Changing a minibinder against a LytTR family DNA-binding domain

The target, a LytTR family transcriptional regulator DNA-binding domain-containing protein from Telluribacter sp.: MRLLNQRHEATLVYIGSFTSIIPQEVIRLEAQRNYTLVYQANGRQLLVSRTLKVVEEALQVHIPLLRISRKEAINLMHVQKHLEDGDLLLHDQSRVTPSRRKVKTVKWHLLRKQLYH

The starting 94-residue minibinder: EEVEDFVDDEEFRAIVEGMSEREIEDELEQWKEIARAAAEARGEDPAAIREGARLLRVTIRKIERLLALIDNPRILRELRYLLRVMKRLLRRLQ

Modelled complex:
């Protein structure tokens, strides 16, 4: 049984464009020019009129976001597997590719996550 | 695929009720940039056209929800203008 409704637990964070979200539901963020597409665990996508940097900063204090390229940040809680080719498989089965500059950073964060859990 | 953007109606209302008119107007300024970007998407590759249409559909839906909640006449006029412009642009992209 999940903790009964955790009616005080669902913290909504405003991320712009008349949109608030539960940070733990975020799987990844994708930049689209000056706007951000937010991918959620329920399979839905939210489009907000804020840059990736701004949305990332709003959410980063709540979840372990890692920027893996100019266009993408991922929630480390939703990484299912780090594949041998360097790609990351996320819990929604999407597959993302870190930029070359981010490969060592991604490895470090995933190793650190694994060492604590 | 459905980029539906949205929090539920009660939550959307709560967000809007918590915003000042200035904050609402600031968001609408960002939406004017969406309209400009969509107007400039003409002649782009199919992916850019799909992206522009997606942005317009999401924004149009939010405008429609705001029209049900806002009672300031100046903001309503701006919302109605943006709605007309964005619907016209969306038709041109499809």
């Amino acid at each position: 049984m999940r903790l009964l409704n955790q009616r005080h637990e669902a913290t909504l964070v405003y991320i712009g464009s008349f949109t608030s979200i539960i940070p733990q539901e975020v799987i990844r963020l994708e930049a689209q020019r000056n706007y951000t597409l937010v991918y959620q665990a329920n399979g839905r996508q939210l489009l907000v009129s804020r840059t990736l940097k701004v949305v990332e900063e709003a959410l980063q204090v709540h979840i372990p976001l890692l920027r893996i390229s100019r266009k993408e940040a991922i929630n480390l809680m939703h990484v299912q597997k780090h594949l041998e080719d360097g790609d990351l498989l996320l819990h929604d089965q999407s597959r993302v590719t870190p930029s070359r500059r981010k490969v060592k950073t991604v490895k470090w964060h995933l190793l650190r996550k694994q060492l604590y859990h | 695929e459905e980029v539906e953007d949205f929090v539920d109606d009660e939550e959307f209302r709560a967000i809007v009720e918590g915003m000042s008119e200035r904050e609402i107007e600031d968001e609408l300024e960002q939406w004017k940039e969406i309209a400009r970007a969509a107007a400039e998407a003409r002649g782009e590759d199919p992916a850019a056209i799909r992206e522009g249409a997606r942005l317009l559909r999401v924004t149009i839906r939010k405008i429609e929800r705001l029209l049900a909640l806002i009672d300031n006449p100046r903001i309503l006029r701006e919302l109605r203008y943006l709605l007309r412009v964005m619907k016209r642009l969306l038709r041109r992209l499809q």

The target's site combines strand residues, including Tyr14, Thr19, Tyr35 and Leu47, with loop residues such as Ser17, Phe18 and Arg50. The binder meets it with three helices and nearby loops. All structures and outcomes here are model predictions, not laboratory measurements. Mutations are always in the binder, and each candidate is built from and compared with the best design so far.

Q: What does E33W do in helix 2?

A: Predicted stability is about unchanged, so the starting design stays. Neither side chain holds a steady target contact. Elsewhere, binder Trp31 gains a hydrogen bond to target Ser17, without evident benefit.

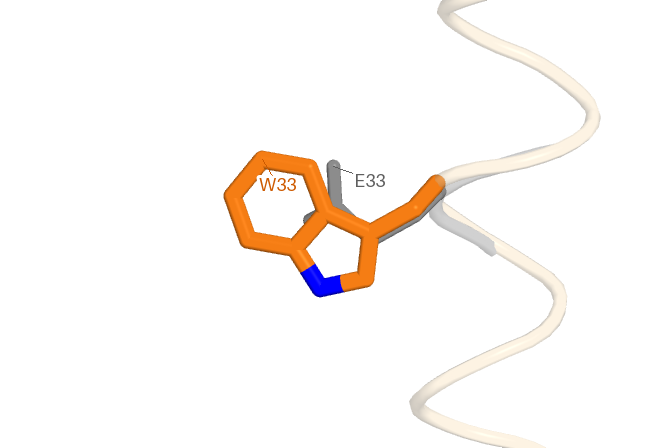
E33W, with the old side chain gray and the new orange; target residues, blue in close-ups, are too distant to appear. These views use one predicted model apiece and draw its polar contacts as dashes; some don't hold up in repeat predictions, and the text doesn't count them.

Q: What about E27M, in the same helix?

A: It is predicted to destabilize the complex severely and is dropped. Binder Glu27 hydrogen-bonds to target Tyr14 and the Ser17 backbone, lies against Phe18 and forms a salt bridge with Arg50. Methionine cannot replace the carboxylate's polar interactions, which probably explains why no reliable binding arrangement emerges.

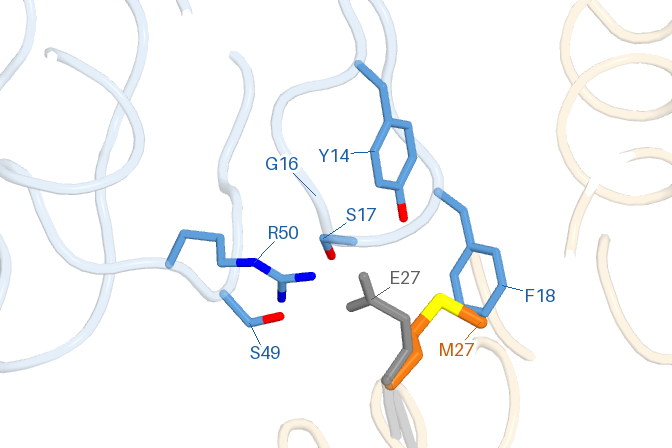
E27M overlaid on the earlier pose, near target Tyr14, Ser17, Phe18 and Arg50.

Q: How do E33D and I34L fare together?

A: They leave predicted stability much the same and are not kept. Neither helix 2 position steadily touches the target, before or after, although binder Gln30 gains a hydrogen bond to target Arg50.

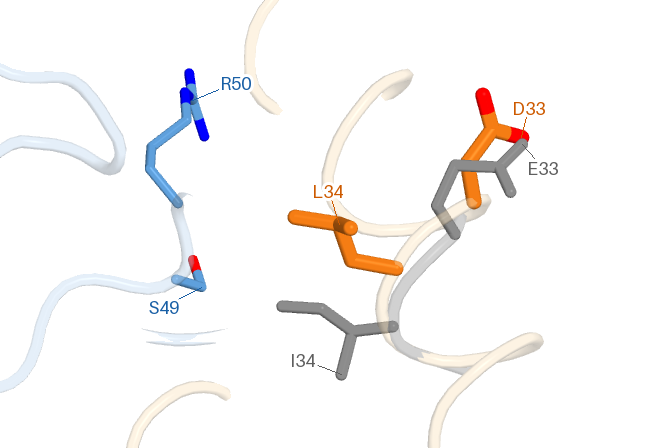
E33D and I34L near target Ser49 and Arg50.

Q: What happens with E1S and F6Q in the opening loop, plus Q11 from E11Q in helix 1?

A: The trio is predicted to stabilize the complex and is carried forward. Binder position 11 trades packing on target Leu12 for a hydrogen bond to the Ser20 backbone, which suits an amide. Position 6 loses its backbone hydrogen bond to target Arg44, and position 1 its faint contact with Gln45. The new bond may help, but no mutation is tested alone.

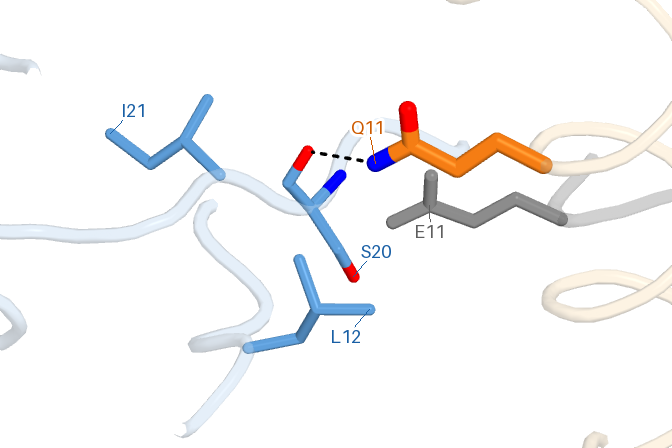
E11Q near target Leu12, Ser20 and Ile21.

Q: What does I15F do in helix 1?

A: Strong destabilization is predicted, and isoleucine stays. Binder Ile15 nestles against target Tyr14, Phe18, Thr19 and Ser20. With phenylalanine the binder cannot be placed confidently, suggesting that a rigid ring is too bulky here.

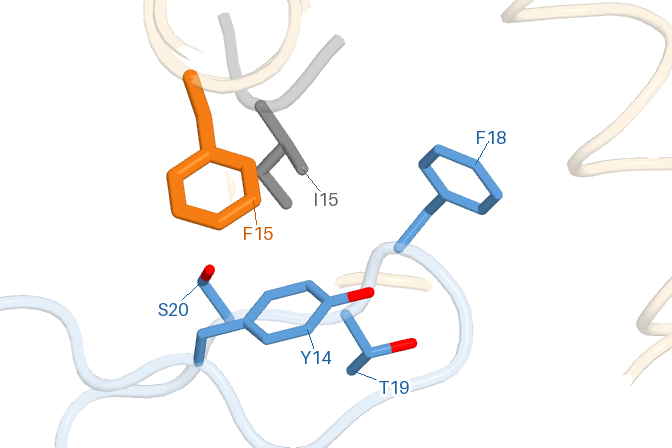
I15F beside target Tyr14, Phe18, Thr19 and Ser20.

Q: What follows from F12M, E27S and R54I, one in each contacting helix?

A: This candidate is predicted to destabilize the complex greatly and is discarded. It has no dependable docked structure. The mutations remove binder Phe12's ring from target Phe18, Arg54's hydrogen bond to target Gln32, and the Glu27 carboxylate. Short, uncharged serine is a likely cause, though the others may contribute.

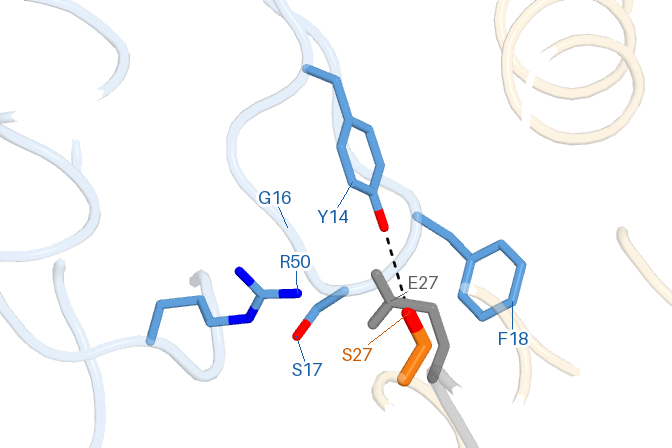
E27S near target Tyr14, Ser17, Phe18 and Arg50.

Q: And V3L, E27R and G52N?

A: Together they are predicted to destabilize the complex sharply, so none is kept. Binder Val3 and Gly52 only graze the target beforehand. Arginine at 27 would face target Arg50 with a like charge, a plausible reason that no convincing fit is found.

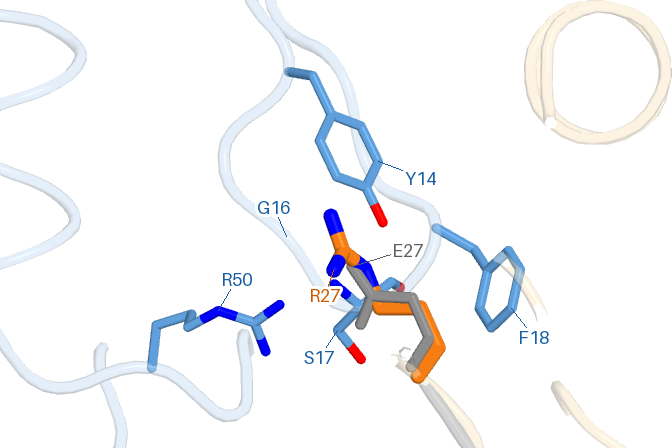
E27R overlaid on the earlier pose, near target Tyr14, Ser17 and Arg50.

Q: What is the effect of L55N in helix 3?

A: Asparagine is predicted to stabilize the complex and joins the best design so far. Leucine rests on target Tyr35, while asparagine touches both Tyr35 and Leu47. Binder Ile34 and Thr59 also gain contacts with Tyr35, and binder Glu44 forms a salt bridge with target Arg33. The smaller side chain may let these surfaces settle together.

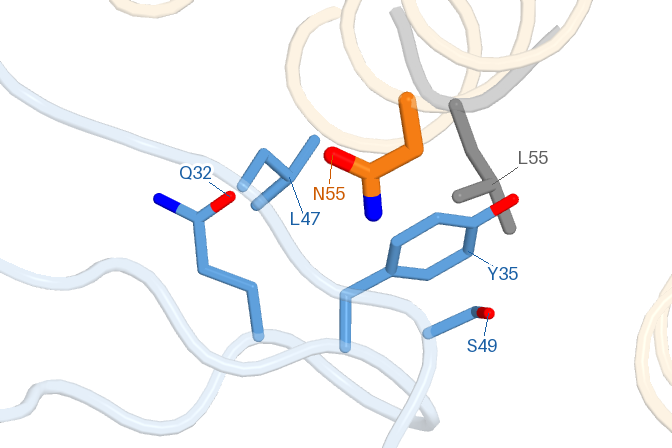
L55N among target Gln32, Tyr35, Leu47 and Ser49.

Q: How does V7I fare in the opening loop?

A: Predicted stability hardly moves, and valine stays. Isoleucine keeps the contact with target Thr19 and reaches Leu46 too, but the extra packing brings no clear advantage.

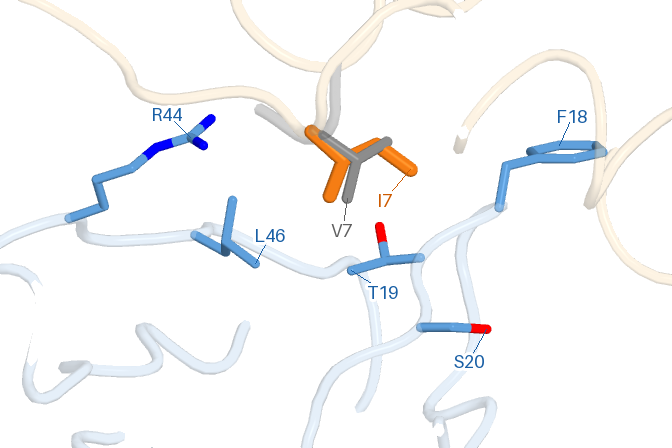
V7I near target Thr19, Arg44 and Leu46.

Q: What do D5T, E27L and N55F do?

A: They are predicted to destabilize the complex heavily and are set aside. No trustworthy placement emerges. Binder Asp5 previously touches target Arg44, and a ring at 55 might crowd target Tyr35 and Leu47. Leucine's inability to replace Glu27's polar bonds could be explanation enough.

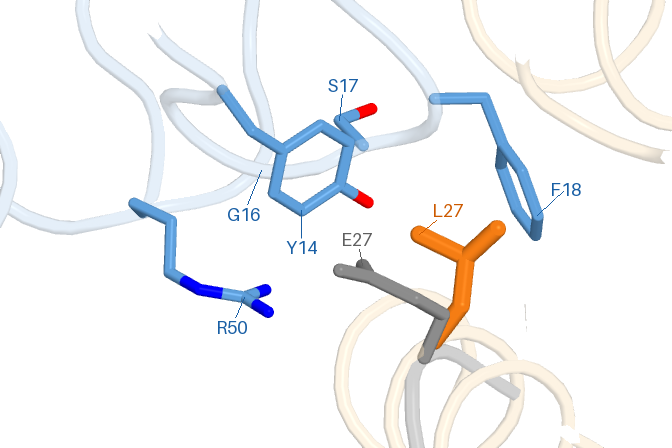
E27L overlaid on the earlier pose, near target Tyr14, Ser17 and Arg50.

Q: What comes of T59Y and L66W in helix 3?

A: The pair is predicted to destabilize the complex and is not retained. Binder position 59 exchanges a hydrogen bond to target Tyr35 for packing and backbone hydrogen bonds at Leu47 and Ser49. Trp66 lies on target Phe18, as leucine does. The binder shifts, perhaps to accommodate the larger rings, and loses contacts with target Arg44 and Ser20.

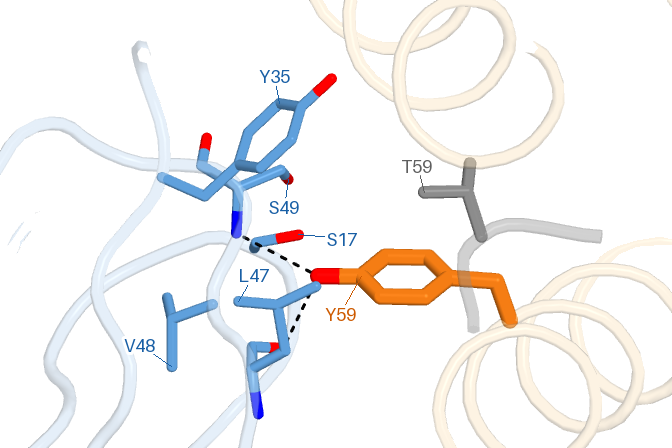
T59Y near target Tyr35, Leu47 and Ser49.

Q: What about Q30H in helix 2 with L67R in helix 3?

A: Stabilization of the complex is predicted, and both are adopted. Binder Gln30 only brushes target Ser49 and Arg50, whereas histidine's ring packs against Arg50 and hydrogen-bonds to it. Binder Asn55 also gains a hydrogen bond to target Gln32. Position 67 has no steady contact either way, so histidine is the likelier contributor, though it is not tested alone.

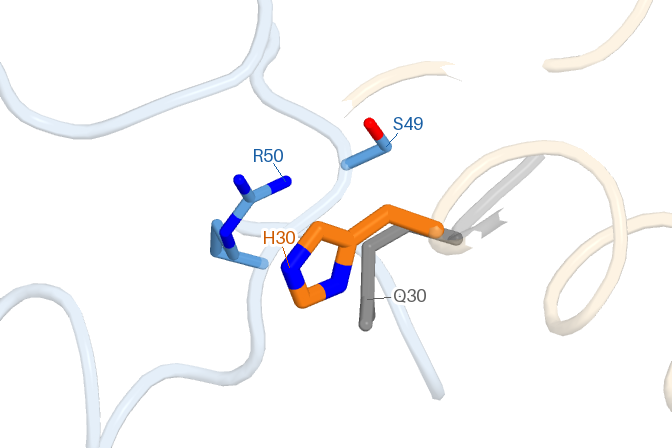
Q30H beside target Ser49 and Arg50.

Q: How do V7Y, E27F and L56F fare?

A: This combination is predicted to destabilize the complex markedly and is dropped. Binder Phe27 touches target Ser17 and Phe18 but loses glutamate's hydrogen bonds and salt bridge. The binder moves: its Tyr7 meets target Phe18 and Ser20 instead of Thr19, and position 56 loses a light touch on Tyr35. The new contacts apparently cannot compensate.

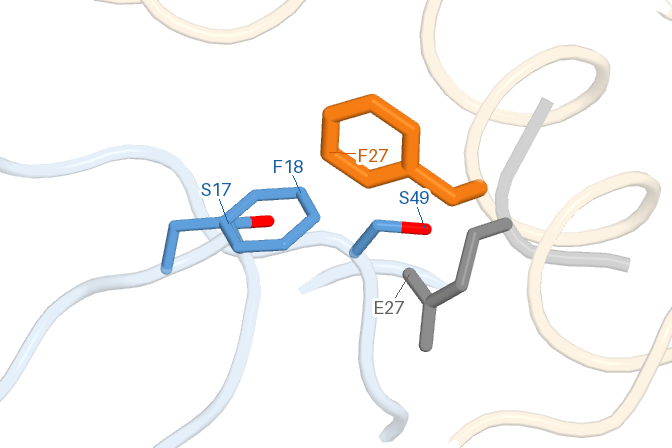
E27F near target Ser17, Phe18 and Ser49.

Q: What happens with Q11M, E27K and I34T?

A: A large destabilization is predicted, and the best design so far stands. No credible binding geometry is found. Lysine would bring positive charge toward target Arg50. Methionine cannot reproduce binder Gln11's side-chain chemistry near target Ser20, and threonine offers less nonpolar surface than Ile34 to target Asn34, Tyr35 and Ser49. Their shares cannot be separated.

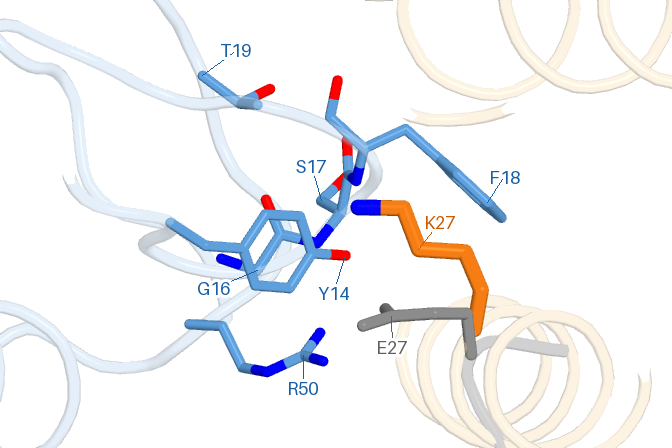
E27K overlaid on the earlier pose, near target Tyr14, Ser17 and Arg50.

Q: What is the result of E33G, I49M and N55V?

A: The complex is predicted to be about as stable as before, and none is kept. Binder positions 33 and 49 have no steady target contact. Val55 still touches target Tyr35 and Leu47 but cannot hydrogen-bond to Gln32, suggesting that compactness matters more here than that bond.

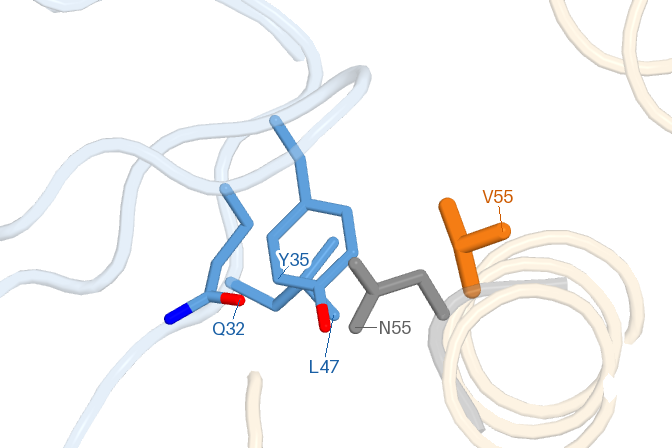
N55V near target Gln32, Tyr35 and Leu47.

Q: And I15L, G52Q and M86Y, in helices 1, 3 and 4?

A: These are predicted to stabilize the complex and are carried forward. Binder Leu15 retains isoleucine's contacts with target Tyr14, Phe18 and Thr19. Gln52 has no steady contact, and Tyr86 only skims target Tyr35. Elsewhere, binder Glu4 gains packing on target Arg44 and a backbone hydrogen bond with Leu47, while Gln11 loses its bond to target Ser20. The contacts do not reveal which mutation is responsible.

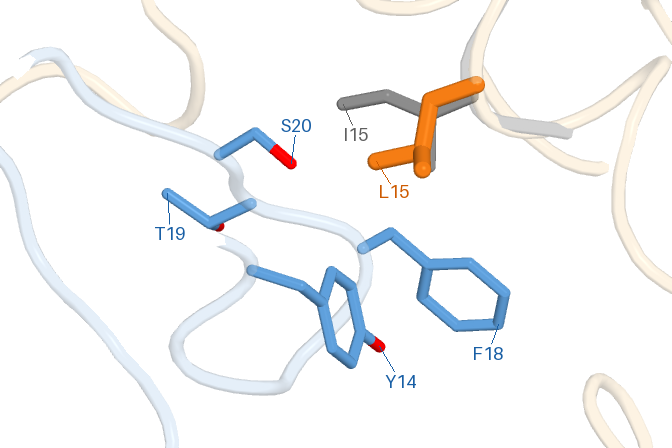
I15L beside target Tyr14, Phe18, Thr19 and Ser20.

This last candidate is the best overall, with a confidently modelled interface, and is predicted to form a far more stable complex than the starting design. It carries E1S, F6Q, E11Q, I15L, Q30H, G52Q, L55N, L67R and M86Y.

Its sequence: SEVEDQVDDEQFRALVEGMSEREIEDELEHWKEIARAAAEARGEDPAAIREQARNLRVTIRKIERLRALIDNPRILRELRYLLRVYKRLLRRLQ

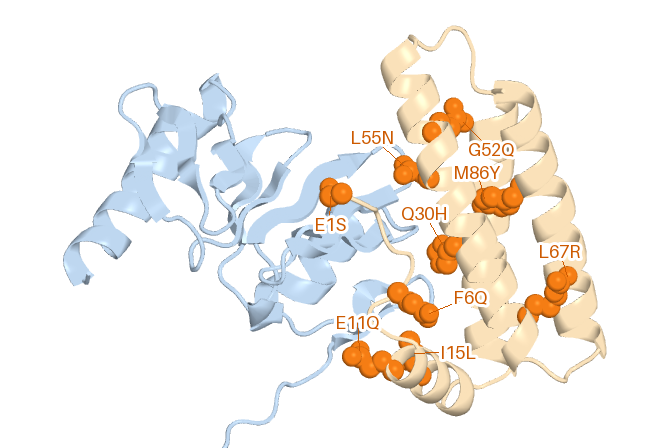
The final complex, with the target pale blue, the binder pale orange and mutated side chains as orange spheres.

The predictions favor, above all, glutamate at binder position 27, bridging target Tyr14, Ser17 and Arg50. Every candidate replacing it fares far worse, although only methionine is tested alone. They also favor nonpolar cover for target Phe18, supplied by binder Phe12, Leu15, Met19, Ile24, Leu28, Trp31 and Leu66, with leucine or isoleucine at 15.

Around this core, the favored design has a compact residue at 55 against target Tyr35 and Leu47, His30 against target Arg50, and Lys62 hydrogen-bonding to target Ser17 and Thr19. Its opening loop makes backbone hydrogen bonds along target Arg44, Gln45 and Leu47. The predictions argue against losing the negative charge at binder position 27, placing phenylalanine at 15, or putting large rings at both 59 and 66.